The target is Cupin domain-containing protein, from *Brucella*, and the sequence used here may be one domain of it: MTDMELQIGGVIEAPGFRGTVLGCLEAGAVVIEAEINGEIEAHVSHNTEVAVLLSGCMRVVMQGEERLFRVGEFVIIPKGVEHAVVAEIPSRLLLIGAMD
The first parent sequence is an antibody Fv, with heavy-chain residues prefixed H: and light-chain residues L:, each chain numbered sequentially: VH: DVQLQESGPSLVKPSQTLSLTCSVTGDTIKYFSWSWIRKFPGNRLEYMGYVRGRRPPVYNPSLKSRISITRDTSKNQYYLDLNSVTTEDTATYYCANLVLDYWGQGTLVTVSA VL: DIVLTQSPATLSVTPGNSVSLSCRASQSISDELHWYQQKSHESPRLLIKYASTRMSGIPSRFRGRGRGTRFRLSINSVETEDFGMYFCQQSDDNPLTFGGGTKLEIK

Backbone model:
């Protein structure tokens, strides 16, 4: 994750991922609307985050398990857990948490 | 449960390439990042680098000219190649996941003429 | 590279007494400091992640604290099984680095 000052309207891009900051919360947490497609390379979250699926579908792989998520479902990704996401079709999600 | 096991030669001659394999069971290596670490005589640990999905591996700059870490997802294995070894490369070599909470048992590699 | 300096290098203790191990980083690493135990002929074992979070199965006598550049690992009422090497490790910047270790030995 490149060092970037996160402000409302800011864009975060990586292979398979494009996120736009929608809002800022207390304690440095942000709300991001993200578009995902294909394989998003595994990474370790430095803060606990919540991902809510808004459209499409996604698989989340972490802690030895793979779970399919459908629209309206969510996952909590604990701090320090390496996780990967695969979007079989173009998908949108809401991310809540600190992004570094 | 995830398990990692190192394999390879225990003795390598100076100037040769040290090549090790880490076999992973209990989880696929496809999505995650996988590390090599070594422990020198005298209990000094050195993080060597890690391999990940489609992005380039990340190497310790002190080793960058000599190290290659690769993987084979079909065999669920990843590999260490360390070129041009000297006796200073004598160490116990460990494979581990990126967050270093799963470790192999370690394999001692001696570099000696 | 971020240098981690552990002190003391060796700590001799009678079982039942408490000890504290120090790790100092050459720059701020926020809470990105992790503690490992390594006993003879074993692989390192992660005890505490992110300065203060004990891993599952680690006894409560192990406690970590710190943020920024100064970190400590406390072991209350040391047991005979606790003797061995202890390493700190940072994950704030590549390359990941380890401290030089503290040997905990019986007095």
């Amino acid at each position: 994750m490149t060092d970037m000052e996160l402000q409302i309207g800011g864009v975060i891009e990586a292979p398979g991922f494009r996120g736009t900051v929608l809002g800022c919360l207390e304690a440095g947490a942000v709300v991001i609307e993200a578009e995902i497609n294909g394989e998003i390379e595994a990474h370790v979250s430095h803060n606990t985050e919540v991902a809510v699926l808004l459209s499409g579908c996604m698989r989340v792989v972490m802690q030895g398990e793979e779970r399919l998520f459908r629209v309206g479902e969510f996952v909590i990704i604990p701090k320090g857990v390496e996780h990967a996401v695969v979007a079989e079709i173009p998908s949108r999600l809401l991310l809540i948490g600190a992004m570094d | 449960d995830v398990q990692l096991q190192e394999s390879g030669p225990s003795l390598v001659k100076p100037s040769q390439t040290l090549s090790l394999t880490c076999s992973v069971t209990g989880d696929t290596i496809k999505y995650f990042s996988w590390s090599w670490i070594r422990k020198f005589p005298g209990n000094r640990l050195e993080y060597m680098g890690y391999v990940r999905g489609r992005r380039p591996p990340v190497y310790n700059p002190s080793l960058k000219s000599r190290i290659s870490i690769t993987r084979d997802t079909s065999k669920n294995q990843y590999y260490l190649d360390l070129n041009s070894v000297t006796t200073e490369d004598t160490a116990t070599y460990y494979c581990a996941n990126l967050v270093l909470d799963y470790w192999g048992q370690g394999t001692l590699v001696t570099v000696s003429a | 590279d971020i240098v981690l300096t552990q002190s003391p290098a060796t700590l001799s203790v009678t079982p039942g007494n408490s000890v504290s191990l120090s790790c100092r980083a050459s720059q701020s690493i926020s809470d990105e400091l992790h503690w490992y135990q390594q006993k003879s002929h074993e692989s390192p074992r992660l005890l505490i992640k992110y300065a203060s979070t004990r891993m599952s199965g680690i006894p409560s006598r192990f406690r970590g604290r710190g943020r920024g550049t100064r970190f400590r690992l406390s072991i209350n009422s040391v047991e005979t099984e606790d003797f061995g090497m202890y390493f700190c490790q940072q994950s704030d910047d590549n390359p990941l680095t380890f401290g030089g270790g503290t040997k905990l030995e019986i007095k």
Every structure and every verdict below is computed, and no experiment stands behind any of them.

Trial 1 makes one replacement in CDR-H1, the first heavy-chain loop: H:K30N. A long, positively charged side chain becomes a short, neutral, polar one. Does losing that charge matter?

Prediction: hardly at all. The variant comes out about level with the parent sequence, so the parent sequence is kept, with K at H:30. Neither version has a modelled placement on the target that can be trusted, so no contact can be named for K30 or N30. The near-tie may mean that the charge here counts for little, but that is only an inference.

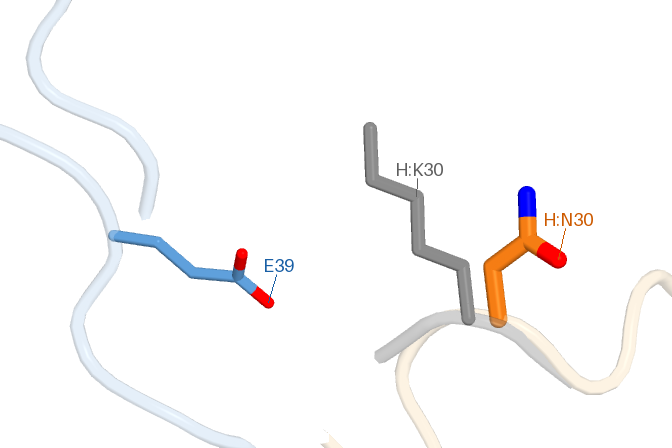
Close-up of H:K30N, with the old side chain in gray, the new one in orange and the target's E39 in blue. Here and below, any dashes link polar atoms that lie close in one sampled model; the text follows the consensus of the predictions, so the two can differ.

Trial 2 moves to CDR-H2 with the replacement H:R52Y. Arginine is long and positively charged; tyrosine is aromatic and neutral. Which would you rather have in this loop?

Prediction: H:R52Y is a poorer predicted binder, and the parent sequence stays. The modelled placement is again too uncertain to assign contacts to either side chain. One possible reason is the lost positive charge, since the target is rich in glutamates, but no contact confirms it.

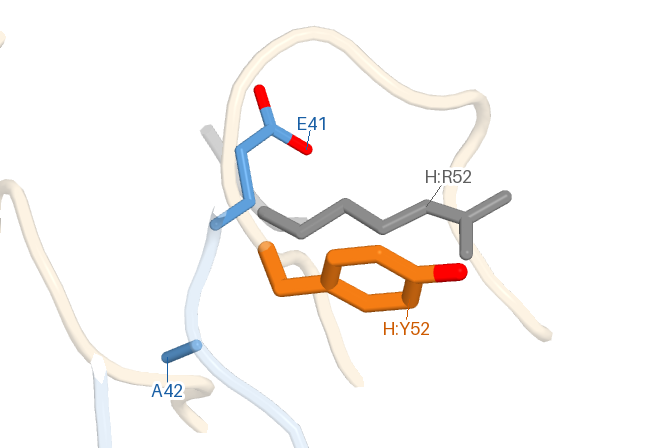
Close-up of H:R52Y, with the target's E41 and A42.

Trial 3 turns to the light chain and its second loop, CDR-L2, with L:Y50S. A large aromatic ring gives way to a very small polar side chain. Can the loop spare the ring?

Prediction: the replacement is expected to hurt, so the parent sequence keeps Y50. Without a dependable placement for either version, the contacts cannot say why. The loss of aromatic surface is a reasonable suspect.

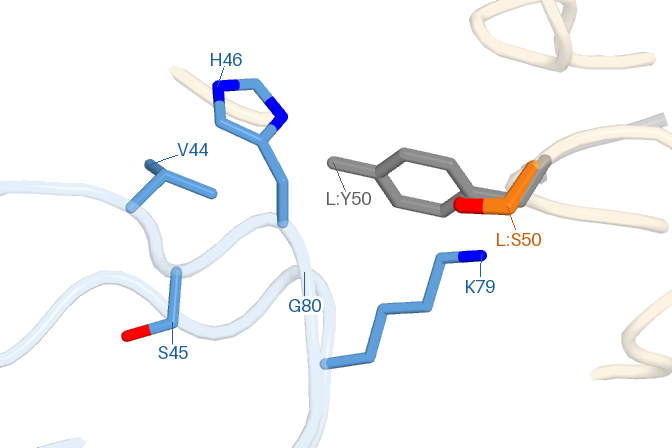
Close-up of L:Y50S, with the target's V44, S45, H46, K79 and G80.

Trial 4 tests the same position with L:Y50T. Threonine is also small, but it has a methyl group that serine lacks. Is that enough to stand in for tyrosine?

Prediction: there is a predicted loss here too, and Y50 remains in the parent sequence. No reliable contact is available before or after the change. The result fits the same inference as for serine: a small side chain may not replace the broad ring.

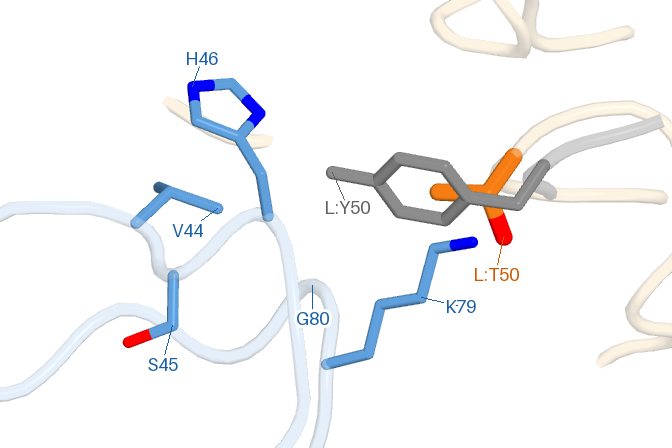
Close-up of L:Y50T, with the target's V44, S45, H46, K79 and G80.

Trial 5 goes to CDR-L1 with L:E32R, which reverses the charge from negative to positive. How does the light chain take to that?

Prediction: L:E32R is a poorer predicted binder, and the parent sequence is unchanged. Neither residue can be given a firm contact, because the predicted placements are not trustworthy. The reversed charge may be what disfavors it, though the model shows no specific clash.

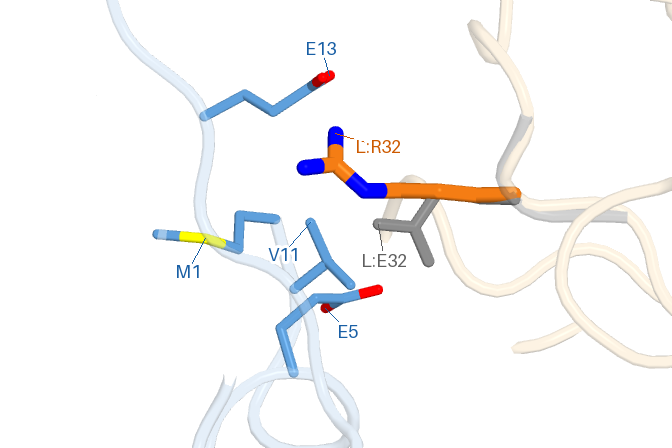
Close-up of L:E32R, the old binder laid onto the new pose, with the target's M1, E5, V11 and E13.

Trial 6 returns to CDR-H1 with H:Y31W. Both side chains are aromatic, but tryptophan is larger and offers more nonpolar surface. Does the bigger ring system change anything?

Prediction: H:Y31W is a better predicted binder and becomes the new parent sequence. Y31 had no contact that could be trusted. W31 is modelled against the target's E39, V61, A84 and V86, three of which are nonpolar. Tryptophan's larger nonpolar surface probably suits this patch.

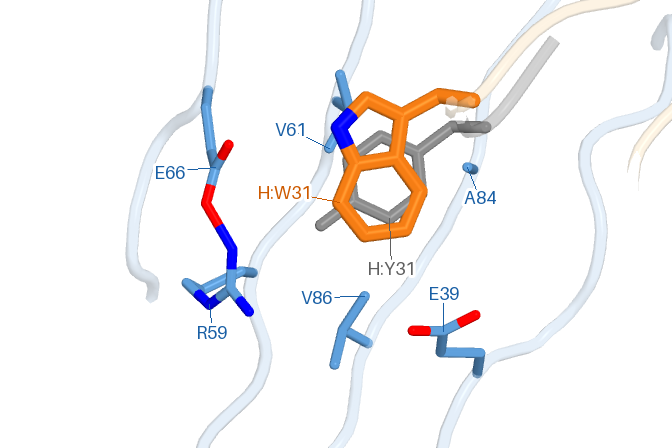
Close-up of H:Y31W, with the target's E39, R59, V61, E66, A84 and V86.

Trial 7 makes the replacement L:D31N in CDR-L1. The two side chains are almost the same size, but aspartate is negatively charged and asparagine is neutral. How much can one charge be worth?

Prediction: a great deal. The replacement brings a large predicted loss, and the parent sequence keeps D31. There, D31 forms a salt bridge with the target's K79. With N31, the model no longer settles on a dependable placement. Because size barely changes, the lost negative charge is the likeliest reason.

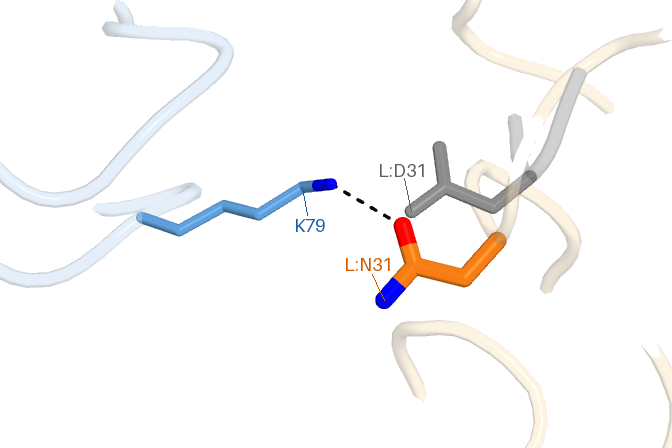
Close-up of L:D31N, with the target's K79.

Trial 8 makes the replacement H:F32L, next to W31 in CDR-H1. An aromatic ring becomes a smaller, branched, nonpolar side chain. Is the ring needed here?

Prediction: apparently not. H:F32L is a better predicted binder and is carried forward as the parent sequence. F32 lies against the target's A42, V61, E82 and H83, while L32 keeps only E82 and H83. Elsewhere, H:D27 now meets the target's G64, but H:W31 loses A84, and the backbones of H:G53 and H:R54 lose their hydrogen bonds to E41. More contacts vanish than appear, so the contacts do not explain the gain.

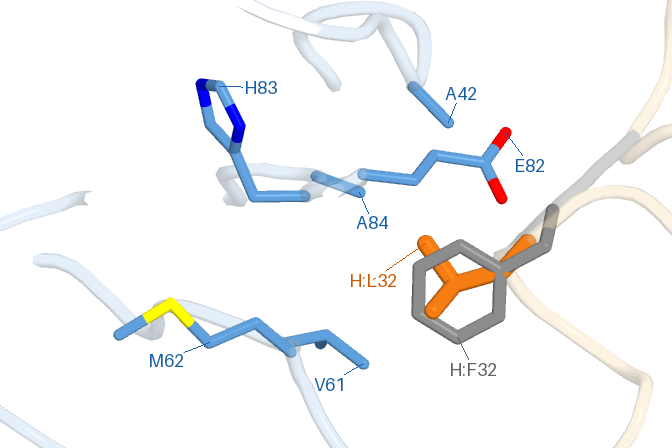
Close-up of H:F32L, with the target's A42, V61, M62, E82, H83 and A84.

Trial 9 visits CDR-H3 with H:V99L. Both side chains are nonpolar, and leucine is slightly larger. Does a little extra reach help?

Prediction: no, it is expected to hurt, and V99 stays in the parent sequence. Valine sits against the target's V44; leucine keeps that contact and adds V81. The extra contact does not bring a better verdict, perhaps because the larger side chain fits less comfortably.

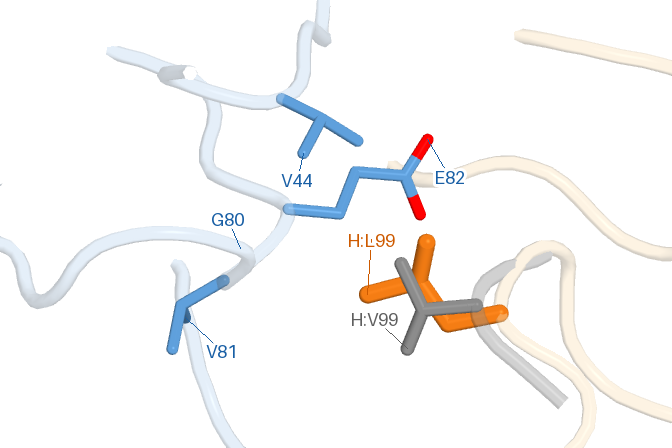
Close-up of H:V99L, with the target's V44, G80, V81 and E82.

Trial 10 goes back to CDR-H1 with H:L32T. Threonine is smaller than leucine and carries a polar hydroxyl. Can a partly polar side chain do leucine's job?

Prediction: the loss is large, and the parent sequence holds on to L32. Leucine rests against the target's E82 and H83, whereas the threonine variant has no placement firm enough to read contacts from. Losing nonpolar surface is the likely cause.

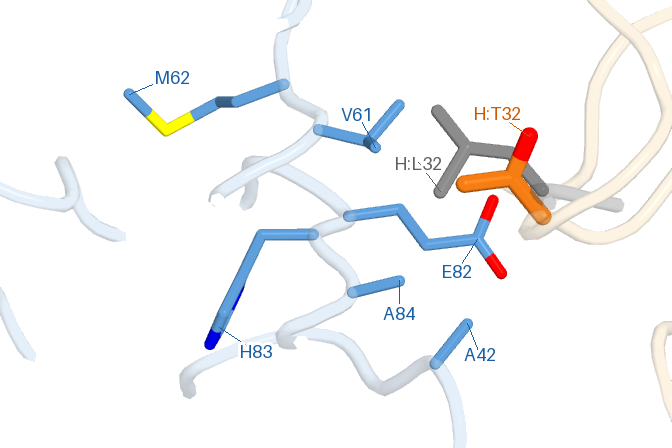
Close-up of H:L32T, with the target's A42, V61, M62, E82, H83 and A84.

Trial 11 tries the opposite size change in CDR-H3: H:V99A. Alanine is nonpolar like valine, but smaller. Will the loop tolerate the trim?

Prediction: H:V99A is a poorer predicted binder, so V99 is retained. Valine touches the target's V44, while alanine keeps no lasting contact with the target. The shorter side chain probably leaves too little nonpolar surface.

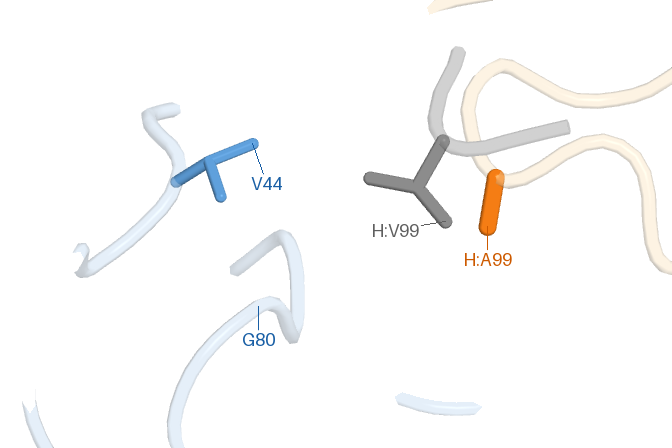
Close-up of H:V99A, with the target's V44 and G80.

Trial 12 makes a subtle replacement in CDR-H1: H:S33T. The hydroxyl remains and a methyl group is added. Is this close enough to be harmless?

Prediction: it is not; H:S33T is a poorer predicted binder, and the parent sequence stays. Both residues make the same two kinds of hydrogen bond to the target's E82, one from the backbone and one from the side chain. The differences lie elsewhere. H:R52 gains contact with E41 and A42, and H:N97 gains a hydrogen bond to E82. Meanwhile, H:L98 loses E82, and the light chain loses both the L:D31 salt bridge and the L:Y50 contact with K79. Threonine's added bulk may disturb the wider arrangement.

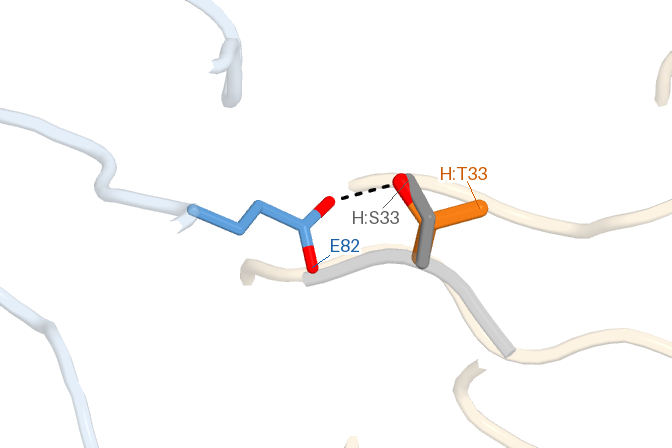
Close-up of H:S33T, with the target's E82.

Trial 13 returns to CDR-L2 with L:Y50E. An aromatic ring is exchanged for a negative charge, and the target has a lysine, K79, on its surface. Would you take that trade?

Prediction: the model strongly disfavors it, with a large predicted loss, and Y50 stays in the parent sequence. Tyrosine lies against the target's K79 and G80. Glutamate still touches K79 but loses G80, and no salt bridge appears. The lost aromatic surface may cost more than the new charge returns.

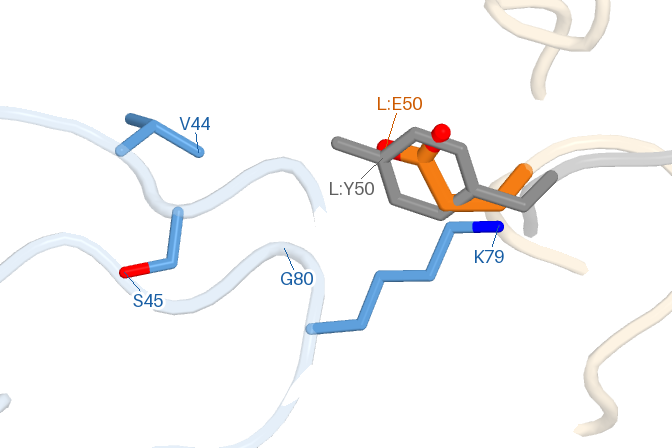
Close-up of L:Y50E, with the target's V44, S45, K79 and G80.

Trial 14 steps just outside the loops to the light-chain framework with L:K49E. A positive charge becomes a negative one, again with the target's K79 in the neighborhood. Does the reversal help?

Prediction: far from it. The variant is a much poorer predicted binder, and the parent sequence keeps K49. That lysine makes only slight contact with K79, and the glutamate version has no dependable placement at all. Opposite charges attract, so a gain might have seemed plausible; the contacts do not explain the size of the loss.

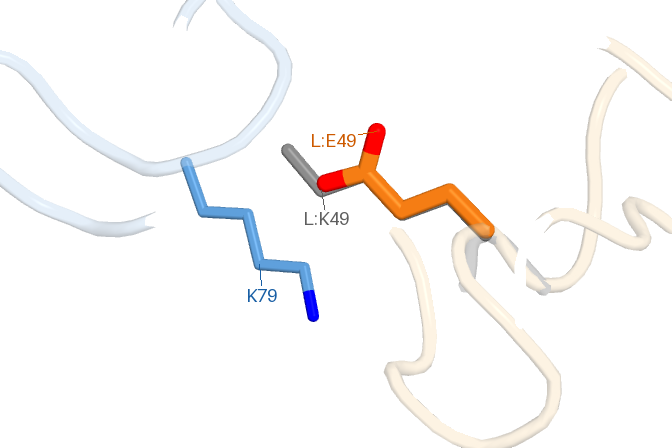
Close-up of L:K49E, the variant laid onto the earlier design's pose, with the target's K79.

Trial 15 tests CDR-L1 again with L:D31Y. This time the small, charged side chain becomes a large, neutral, aromatic one. Can a ring make up for the charge?

Prediction: L:D31Y is expected to hurt, so D31 remains in the parent sequence. Aspartate's salt bridge with the target's K79 disappears, and tyrosine finds no steady contact to replace it. The missing negative charge is again the simplest explanation.

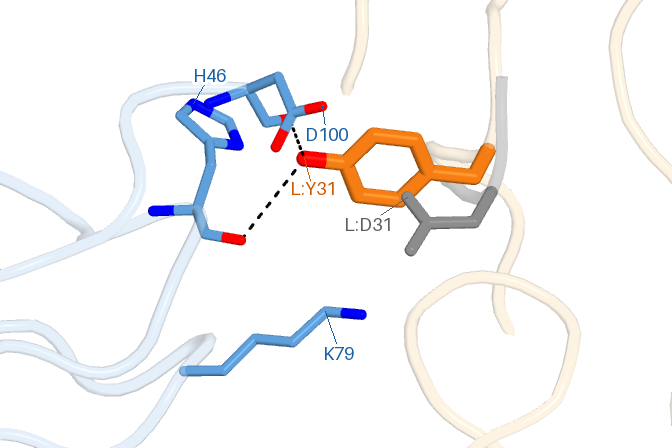
Close-up of L:D31Y, with the target's H46, K79 and D100.

Trial 16 makes the replacement H:L32S in CDR-H1. Serine is small and polar where leucine is larger and nonpolar. What becomes of this part of the loop?

Prediction: there is a large predicted loss, and L32 stays. The parent sequence's leucine sits against the target's E82 and H83; with serine, no contact can be assigned with confidence. As with threonine, the shortage of nonpolar surface is a likely reason.

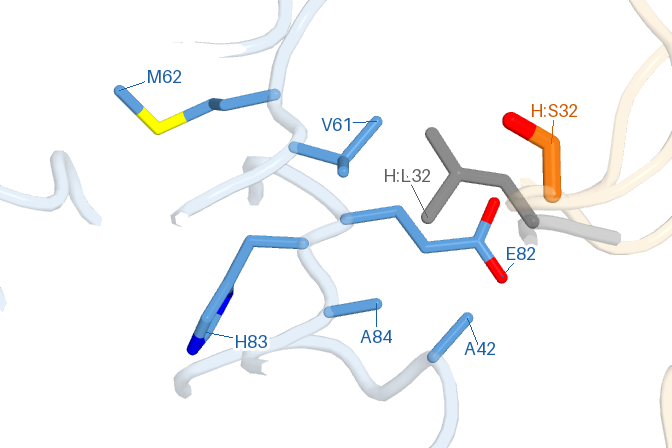
Close-up of H:L32S, with the target's A42, V61, M62, E82, H83 and A84.

Trial 17 makes the replacement H:G53N in CDR-H2. Glycine has no side chain beyond a hydrogen, while asparagine brings a polar amide. Is there anything for it to do?

Prediction: there is, and the predicted gain is large. H:G53N becomes the parent sequence. G53 has no lasting contact with the target, whereas N53 forms a hydrogen bond to E39. In CDR-H1, H:D27 gains a hydrogen bond to Q63, and H:L32 now reaches M62 and Q63. The new polar group probably helps by giving E39 a partner.

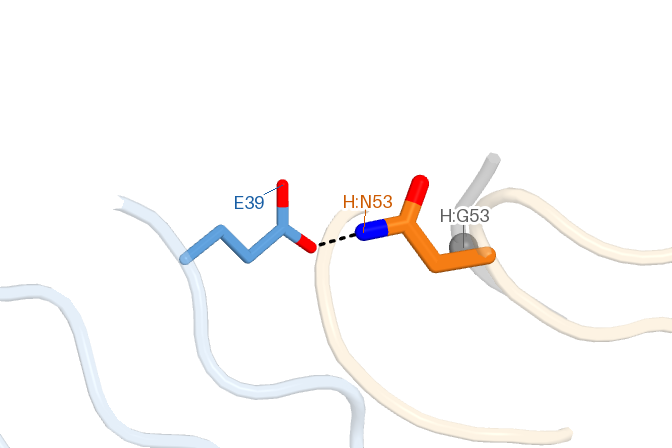
Close-up of H:G53N, with the target's E39.

Trial 18 ends in CDR-H3 with H:L98W. A medium-sized nonpolar side chain becomes a large aromatic one. Does more surface pay off in this loop?

Prediction: no, H:L98W is a poorer predicted binder, and the parent sequence is kept. L98 lies against the target's E82; W98 shifts to V44 instead, and the hydrogen bond from H:N53 to E39 is lost. The larger ring system may not fit without disturbing its surroundings.

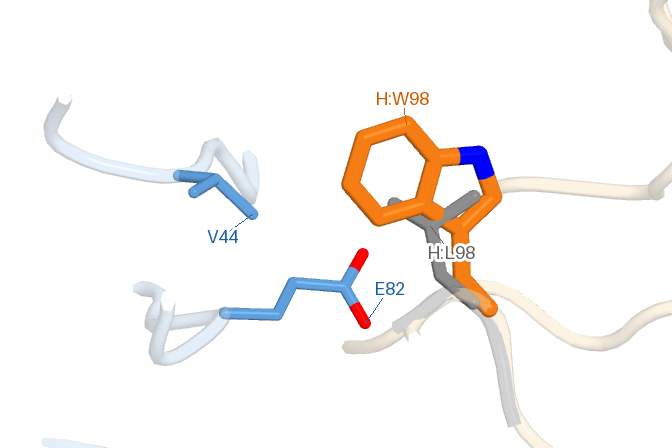
Close-up of H:L98W, with the target's V44 and E82.

The best sequence overall is therefore the parent sequence from trial 17, which carries H:Y31W, H:F32L and H:G53N and is a far better predicted binder than the starting one, with a modelled interface of moderate confidence: VH: DVQLQESGPSLVKPSQTLSLTCSVTGDTIKWLSWSWIRKFPGNRLEYMGYVRNRRPPVYNPSLKSRISITRDTSKNQYYLDLNSVTTEDTATYYCANLVLDYWGQGTLVTVSA VL: DIVLTQSPATLSVTPGNSVSLSCRASQSISDELHWYQQKSHESPRLLIKYASTRMSGIPSRFRGRGRGTRFRLSINSVETEDFGMYFCQQSDDNPLTFGGGTKLEIK

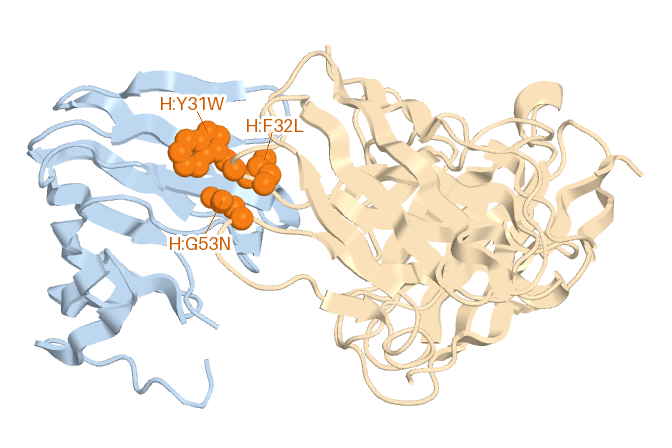
The whole final complex, with the target in pale blue, the binder in pale orange and the side chains that differ from the start as orange spheres.

What does this target want from a binder? The predictions favor a heavy chain that combines nonpolar contact with partners for the target's acidic residues. In CDR-H1, W31 covers E39, V61 and V86, and leucine is the best side chain tried at H:32, ahead of phenylalanine and far ahead of threonine and serine. S33 bonds to E82, and even threonine is disfavored there. D27 bonds to Q63 and G64, although no replacement tests it.

In CDR-H2, asparagine at H:53 is strongly favored over glycine and bonds to E39. R54 and R55 form salt bridges with E39 and E41; they are untested, but their positive charge suits those glutamates. In CDR-H3, valine suits H:99 better than either alanine or leucine, and leucine suits H:98 better than tryptophan.

The light chain's part centers on K79. L:31 needs a negative charge, since both neutral replacements are disfavored. L:50 favors tyrosine over serine, threonine and glutamate. E32 bonds to H46 in the final model, and arginine there is disfavored, though that trial had no trustworthy placement.

What the predictions advise against is polar, shortened side chains at H:32, loss of charge at L:31, and added bulk at H:33, H:98 or H:99. They also caution against placing a negative charge near K79 on principle alone: it serves at L:31 but is strongly disfavored at L:49 and L:50.